Q: How can a binder cover an oily patch of helix while also accommodating the charges around it? The target is a Knr4/Smi1-like domain-containing protein from a plant metagenome.

Its sequence is: MIPAFRHLSPVAPDKLARVLQAWPDVPDDYLLFLAEYGAGSVADDCLVLYGGLIAPQEIYGDAHGVEPLLLLGDDLQGLCIAFDTRDATVVEVDPTNRHVERVADTFTEFIHAYLQEPG

The starting 84-residue minibinder is: QNVSFEVDEDALRDLLKEDEDAEVTMTVNVDIDGESRTFTAPFTGSELFALIEKFTIGDEPYVLFLFIIIEGNSFTYVDKVIKR

The two are predicted to dock like this:
């Protein structure tokens, strides 16, 4: 049992199918993570992972400035977390101004930052 | 990496119409580096068939994802093989 992942629930097959439909080149490590650990609260609400990928239009009503991104969660502090589909990197998105900052090269690198105990 | 599969689409349509005599299976073949693995699974669902299989070739672990998504009379096939 990995403590940071204890509140995640494996993602149901229909949602996994939708991820693959939306992005056939979805990162392998992310797909495996959804299937094995899933979605929900990471590290006691330090991060919320969605049960799939959300197009910016679904949350913001449009995709101006963020067209290549697919949202994977949020940090509960006002930032969304997304993949940049152009290179599969993980980015933070400030929804108020749509500023984008890369925070990890892969999903595994990103999510492993939450394995450390708060200090 | 090569994934191929066979399913009787007419029998699948009959199963989805609640035909009690319809028997539908899928046979999936995965070929990686000249080595093959075969999986056979029955259809038990109505809108989605899902096969998620862990297997090995040599000492290397893999996961197969295969989905058949059924919307009305249309079938969409989605698959991926991942080296874990």
């Amino acid at each position: 049992m990995i403590p940071a992942f204890r509140h995640l629930s494996p993602v149901a097959p229909d949602k996994l199918a939708r991820v693959l439909q939306a992005w056939p080149d979805v990162p392998d490590d992310y797909l495996l993570f959804l299937a094995e650990y899933g979605a929900g609260s990471v590290a006691d609400d330090c991060l919320v992972l969605y049960g799939g990928l959300i197009a910016p239009q679904e949350i913001y009503g449009d995709a101006h400035g963020v067209e290549p991104l697919l949202l994977l969660g949020d940090d509960l502090q006002g930032l969304c977390i997304a993949f940049d589909t152009r290179d599969a990197t993980v980015v933070e998105v400030d929804p108020t101004n749509r500023h984008v900052e890369r925070v990890a090269d892969t999903f595994t690198e990103f999510i492993h930052a939450y394995l450390q105990e708060p200090g | 990496q090569n994934v191929s599969f066979e399913v009787d689409e007419d029998a699948l349509r009959d199963l989805l119409k609640e035909d009690e005599d319809a028997e539908v299976t899928m046979t999936v073949n995965v070929d990686i580096d000249g080595e093959s693995r075969t999986f056979t699974a029955p259809f038990t669902g109505s809108e989605l068939f899902a096969l998620i299989e862990k297997f090995t070739i040599g000492d290397e672990p893999y996961v197969l994802f295969l989905f058949i998504i059924i919307e009305g009379n249309s079938f969409t096939y989605v698959d991926k093989v991942i080296k874990r």

A: The structures, and every verdict on whether binding rises, falls or holds, are computed rather than measured. The binder lays a sheet across the target's helices. Its F65 and F67 cover target L16, L20, L31 and L32, surrounded by binder L48, A50, V63, I69, V78 and I82. At the rim, binder K80 and R84 form salt bridges with target D28 and E36. Each trial modifies the baseline, the best design so far.

Q: Is the binder improved by F67Y with T76K?

A: It appears not; predicted binding worsens sharply. Binder F67 lies against target P13, L16, A17 and L20, while T76 grazes target Q21. The variant has no reliable pose. Burying a hydroxyl may be costly, but the lysine's effect cannot be separated out.

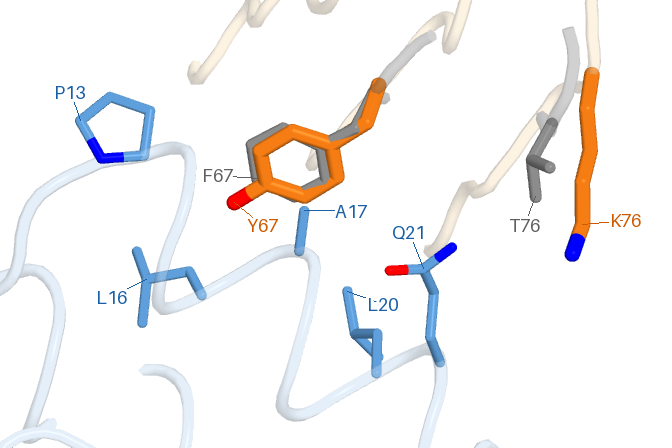
F67Y and T76K beside target P13, L16, A17, L20 and Q21, with old side chains gray, new ones orange and target residues blue. The close-ups each come from a single predicted structure, whose polar contacts are dashed; the text goes by what most predictions agree on, which may be fewer bonds.

Q: Determine whether binding rises after L48A and F67A.

A: No, it is predicted to fall. Binder position 48 loses target P13 and D14, and position 67 keeps only A17. Binder F65 picks up target L16, but the alanines probably leave too much nonpolar surface uncovered.

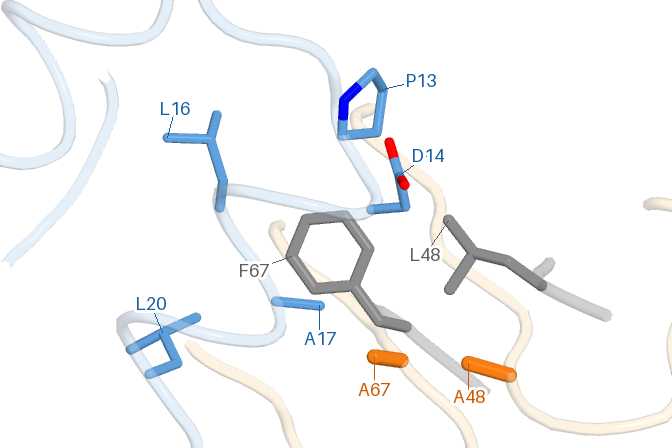
F67A and L48A near target P13, D14, L16, A17 and L20.

Q: How does V78N with K80Y compare with the baseline?

A: Its predicted affinity falls far short. Binder V78 and K80 both touch target L20, and the lysine also hydrogen-bonds to the target's V26 backbone and pairs with D28. The variant cannot be placed confidently, plausibly because it gives up both nonpolar contact and a complementary charge.

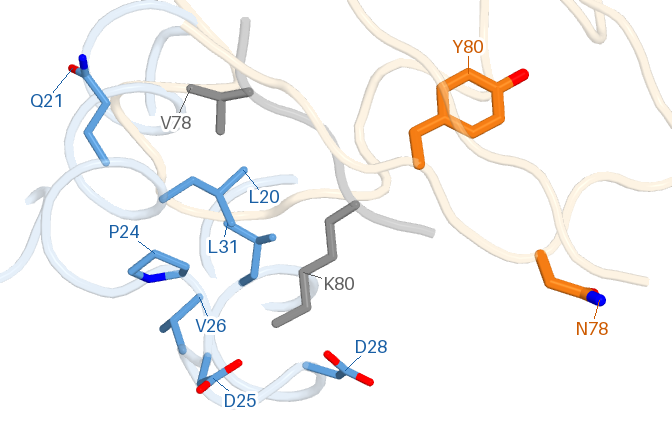
K80Y and V78N, overlaid on the baseline pose, near target L20, V26 and D28.

Q: Do L48E and I57V improve the binder?

A: It appears not; modelled binding weakens. Binder L48 rests on target P13 and D14, whereas glutamate only brushes D14, perhaps repelled by its like charge. Binder position 57 has no stable contact either way.

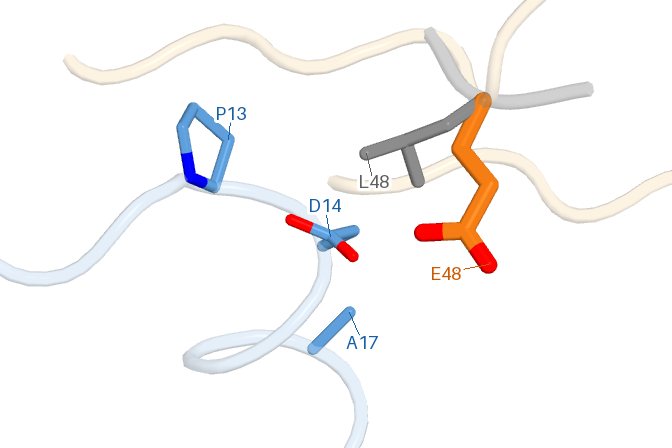
L48E beside target P13, D14 and A17.

Q: Does binding rise after V63W and K80R?

A: No, it stays about flat in the prediction. Binder W63 extends from target L32 to A35 and E36. Binder R80 keeps the lysine's partners, adding target L31 and a hydrogen bond to the P24 backbone. The added contacts bring no evident benefit, so neither substitution is kept.

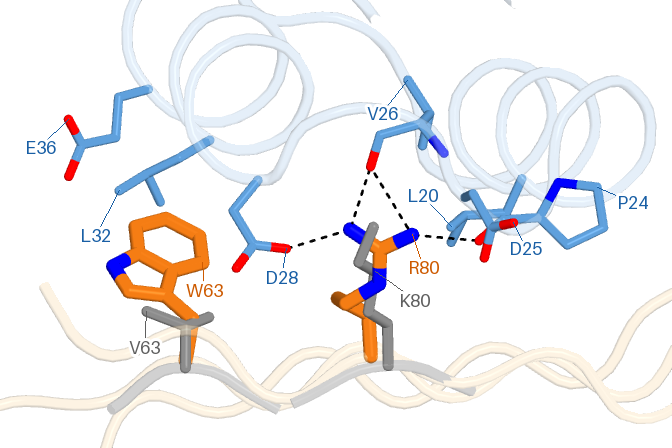
K80R and V63W with target L20, P24, V26, D28, L32 and E36.

Q: How does L48I with I69Q compare?

A: It falls short of the baseline in computed affinity. Binder position 48 trades target P13 and D14 for a glancing touch on A17, and position 69 loses A17 and Q21. Either loss could be responsible.

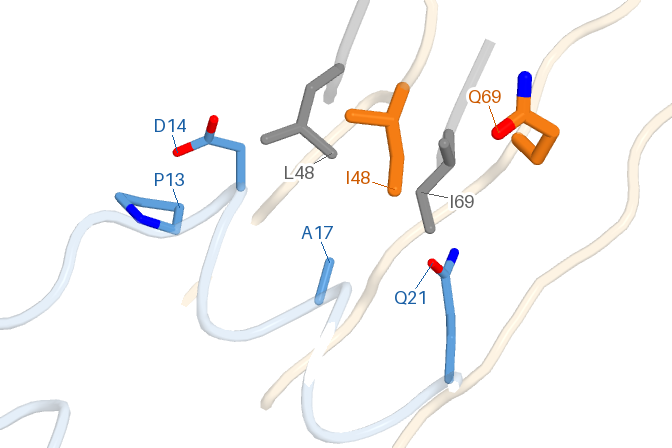
L48I and I69Q near target P13, D14, A17 and Q21.

Q: Is the binder improved by I69Q with K80I?

A: It appears not; predicted binding is much worse, with no dependable pose. Isoleucine cannot reproduce binder K80's polar bonds to target V26 and D28, which may compound the removal of binder I69 from target A17 and Q21.

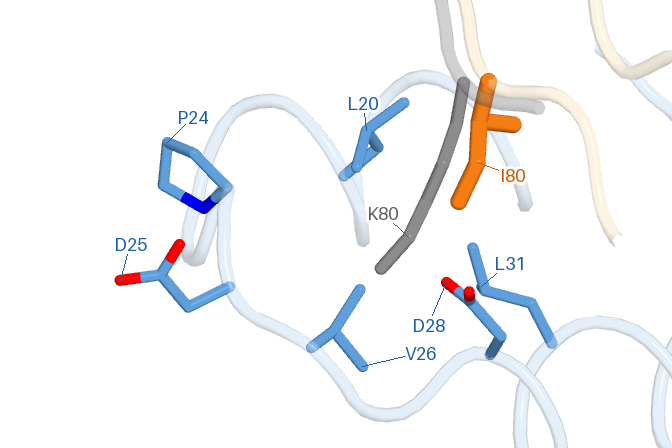
K80I among target L20, V26, D28 and L31.

Q: Determine whether binding rises after F67D and K80T.

A: No, it is expected to fall steeply, and the pose is uncertain. Aspartate puts a charge where binder F67 meets target L16 and L20, while threonine removes the charge facing target D28. Both look chemically mismatched.

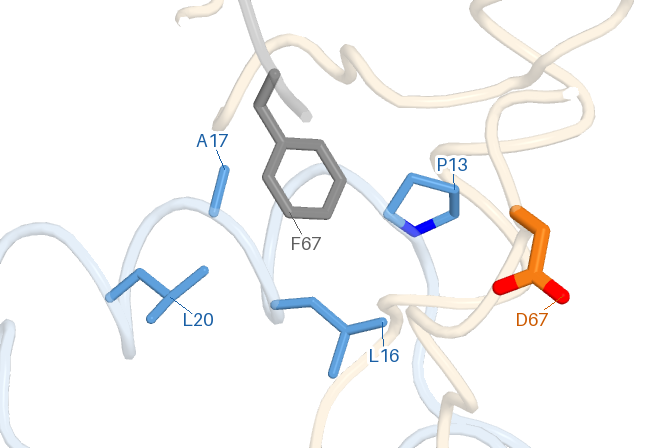
F67D, overlaid on the baseline pose, with target P13, L16, A17 and L20.

Q: Where does A50V with I82L stand against the baseline?

A: Far below it in predicted affinity. Binder A50 touches target P13, and I82 fits against target D28, L31 and L32. Extra bulk or shifted branching might spoil the fit, but no trustworthy pose emerges to explain why such modest substitutions cost so much.

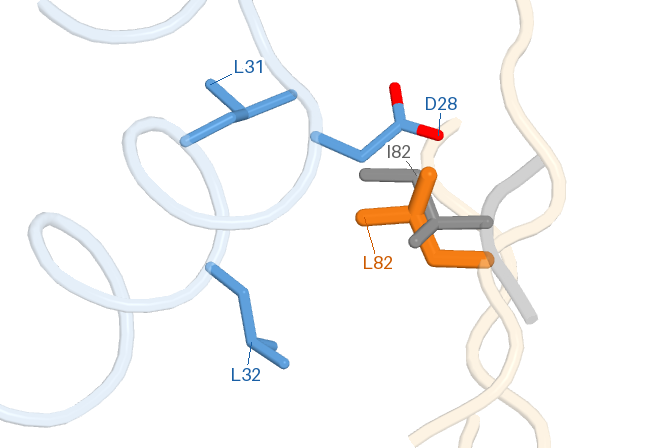
I82L beside target D28, L31 and L32.

Q: Do A50M and F67M improve the binder?

A: It appears not; computed binding worsens greatly, and the variant finds no convincing placement. Methionine may crowd target P13 at binder position 50, while at 67 it offers target L16 and L20 a flexible chain instead of a flat ring.

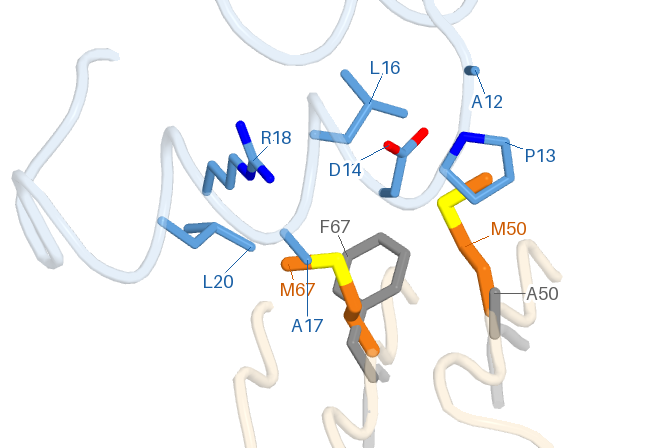
F67M and A50M, overlaid on the baseline pose, near target P13, D14, L16, A17 and L20.

Q: Does binding rise after A50S and V78L?

A: Yes, it is predicted to rise. Binder V78 reaches only target L20, whereas leucine spans A17, L20 and Q21. Binder S50 eases away from target P13, K80 settles against target D28, and I69 loosens from target Q21. Leucine's longer reach is a plausible cause, though it is not isolated. Both substitutions enter the baseline.

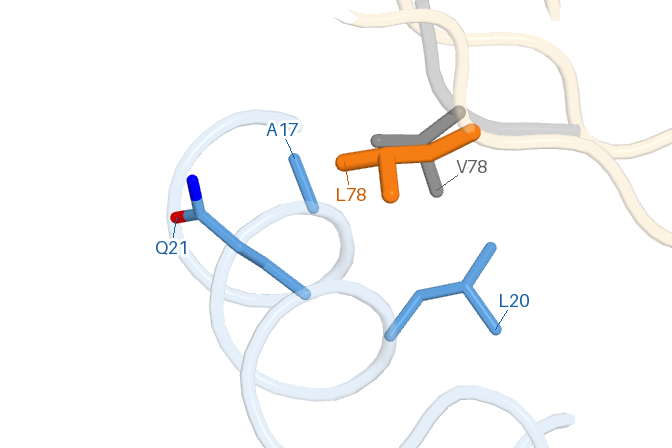
V78L beside target A17, L20 and Q21.

Q: How does F65Y with I69Q compare with this new baseline?

A: Its modelled affinity falls far short. Binder Y65 retains target L31, L32 and A35, but position 69 loses its faint touch on target Q21, and binder V63 leaves target L32. These small shifts hardly explain the drop; a hydroxyl in nonpolar surroundings may contribute.

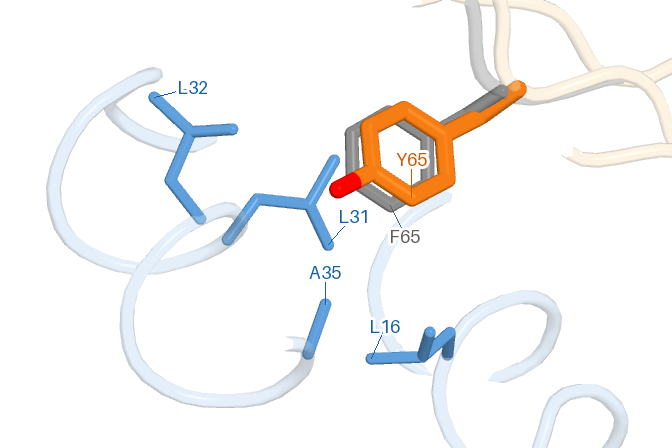
F65Y among target L16, L31, L32 and A35.

Q: Is the binder improved by L48Y and F67I?

A: It appears not; predicted binding is far weaker. Binder Y48 adds target A17 to D14, but I67 no longer reaches target L20. Binder F65 shifts toward L20, leaving target L32 and A35, and binder L78 loses target Q21. The ring at 67 may help keep its neighbours in place.

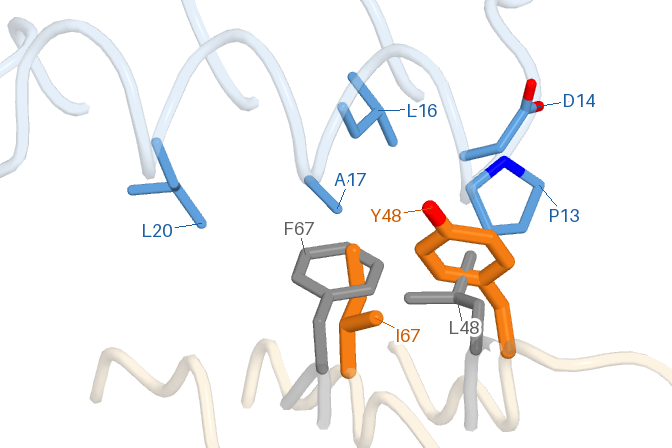
F67I and L48Y near target P13, D14, L16, A17 and L20.

Q: Determine whether binding rises after L48I and D79Y.

A: Yes, computed binding rises, and both join the baseline. Binder I48 adds target A17 to D14, while position 79 skims target L20 before and after. Binder E47 gains a salt bridge with target R18, and I52 meets target P13, although binder L78, K80 and I82 shed packing against target A17, D28 and L31 respectively. The sheet seems to reseat itself. L48I also appears in an earlier losing pair, and cannot take sole credit here.

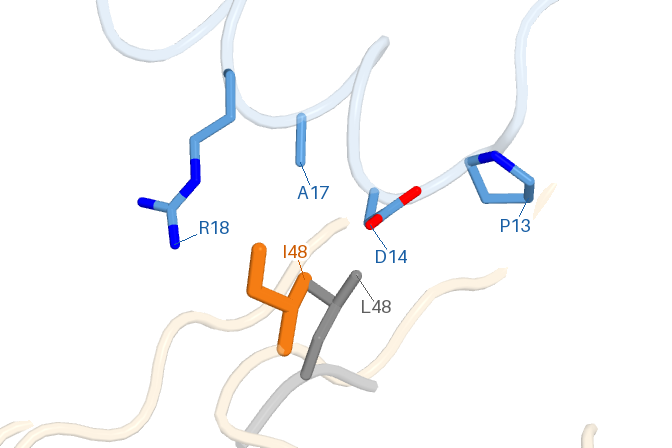
L48I beside target P13, D14, A17 and R18.

Q: How does I52F with I69Q compare?

A: It trails the baseline badly in predicted affinity. Binder position 52 moves from target P13 to A35, and Q69 replaces packing against target Q21 with a hydrogen bond. Binder E47 and I48 lose target R18 and A17, suggesting that the new ring may displace the sheet.

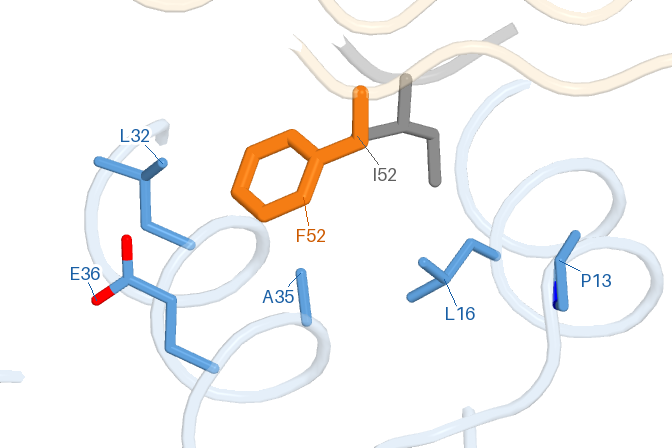
I52F with target P13, L16, L32, A35 and E36.

Q: Do L78A and I82S improve the binder?

A: It appears not; modelled binding worsens. Binder A78 keeps target Q21 but loses L20, and S82 hydrogen-bonds to target D28 but loses L32. Binder E47 and I48 also leave their partners. New contacts form with target P13 and L32, apparently without making up for the trimmed side chains.

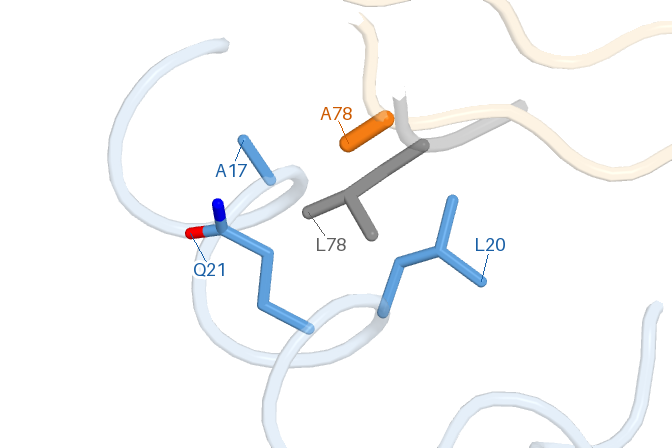
L78A beside target A17, L20 and Q21.

Q: Does binding rise after S50I and Y79I?

A: No, it is predicted to fall heavily, leaving the pose unresolved. Binder S50 lightly touches target P13 and D14, as Y79 does target L20. Valine, methionine and isoleucine at 50 all accompany large losses, which suggests limited room, although each comes with another substitution.

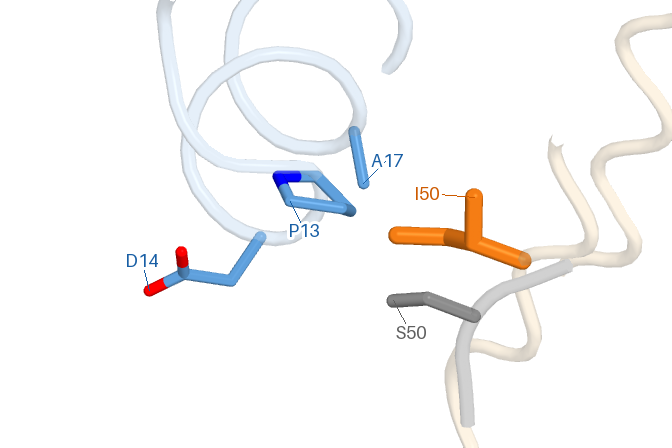
S50I near target P13, D14 and A17.

Q: Where does E47V with I82S stand?

A: Far below the baseline in expected affinity. Binder V47 cannot pair with target R18, and S82 keeps target D28 but not L32. Binder V63 and F65 gain target D28, while I48, I52 and F65 lose target A17, P13 and A35. Weakening both ends may let the sheet slide.

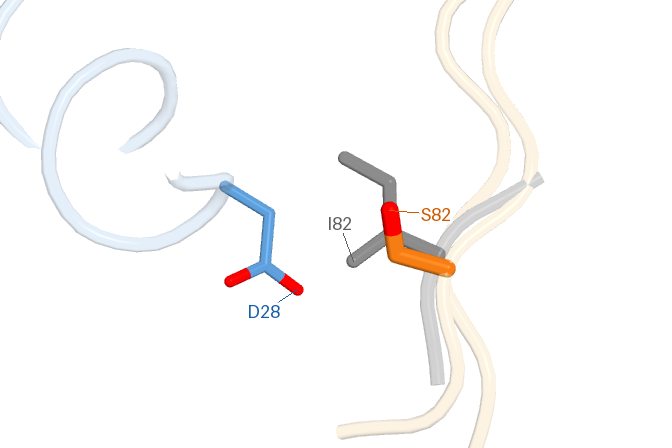
I82S beside target D28, with the old binder overlaid on the new pose.

Q: Is the binder improved by E23R and S74T?

A: It appears not; predicted binding is essentially unchanged. Neither binder position makes lasting contact with the target before or after, and the baseline stands.

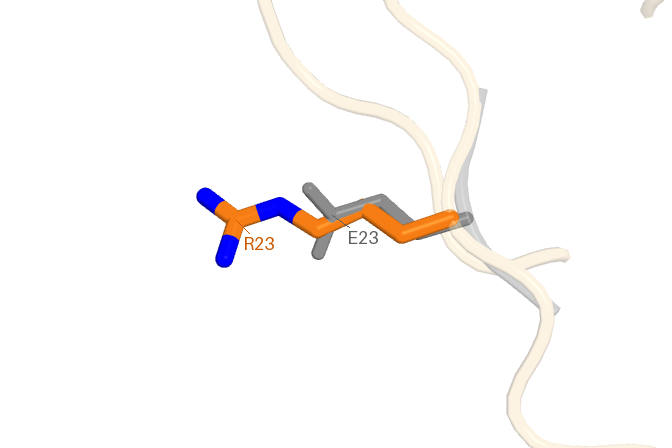
E23R, with no target residue close enough to draw.

Q: Which design comes out best?

A: The one carrying L48I, A50S, V78L and D79Y. It is predicted to bind far better than the start, with a confidently modelled interface.

Its sequence is: QNVSFEVDEDALRDLLKEDEDAEVTMTVNVDIDGESRTFTAPFTGSEIFSLIEKFTIGDEPYVLFLFIIIEGNSFTYLYKVIKR

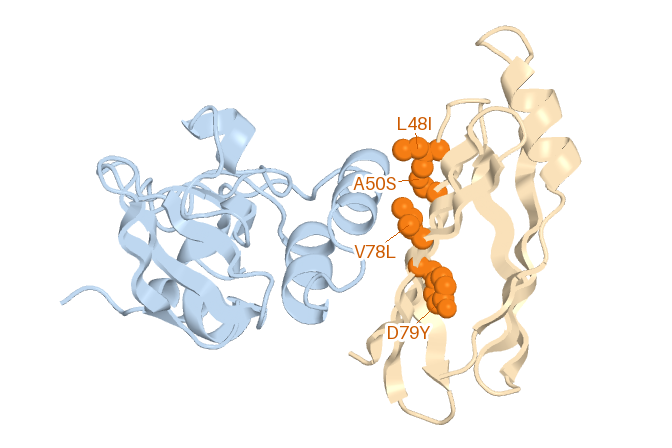
The final complex, with the target pale blue, the binder pale orange and side chains that differ from the start as orange spheres.

Q: What does this target want from a binder?

A: The predictions favor a nonpolar centre with complementary charges around it, though paired substitutions make each position's role an inference. Phenylalanine suits binder position 67, over target P13, L16, A17 and L20, and position 65, over target L31, L32 and A35. Aliphatic side chains surround them: binder I48 and I52 toward target P13, D14 and A17, I69 and L78 toward target Q21 and L20, and V63 and I82 on target L32.

At the rim, they favor binder E47 opposite target R18, R84 opposite target E36, and lysine or possibly arginine at 80 to reach target D28 and the V26 backbone. Binder position 50 is best kept small.

They argue against shrinking the central rings or adding hydroxyls or charge there, enlarging binder positions 50 or 52, making 69, 78 or 82 polar, placing an acid beside target D14, and removing the rim's salt bridges.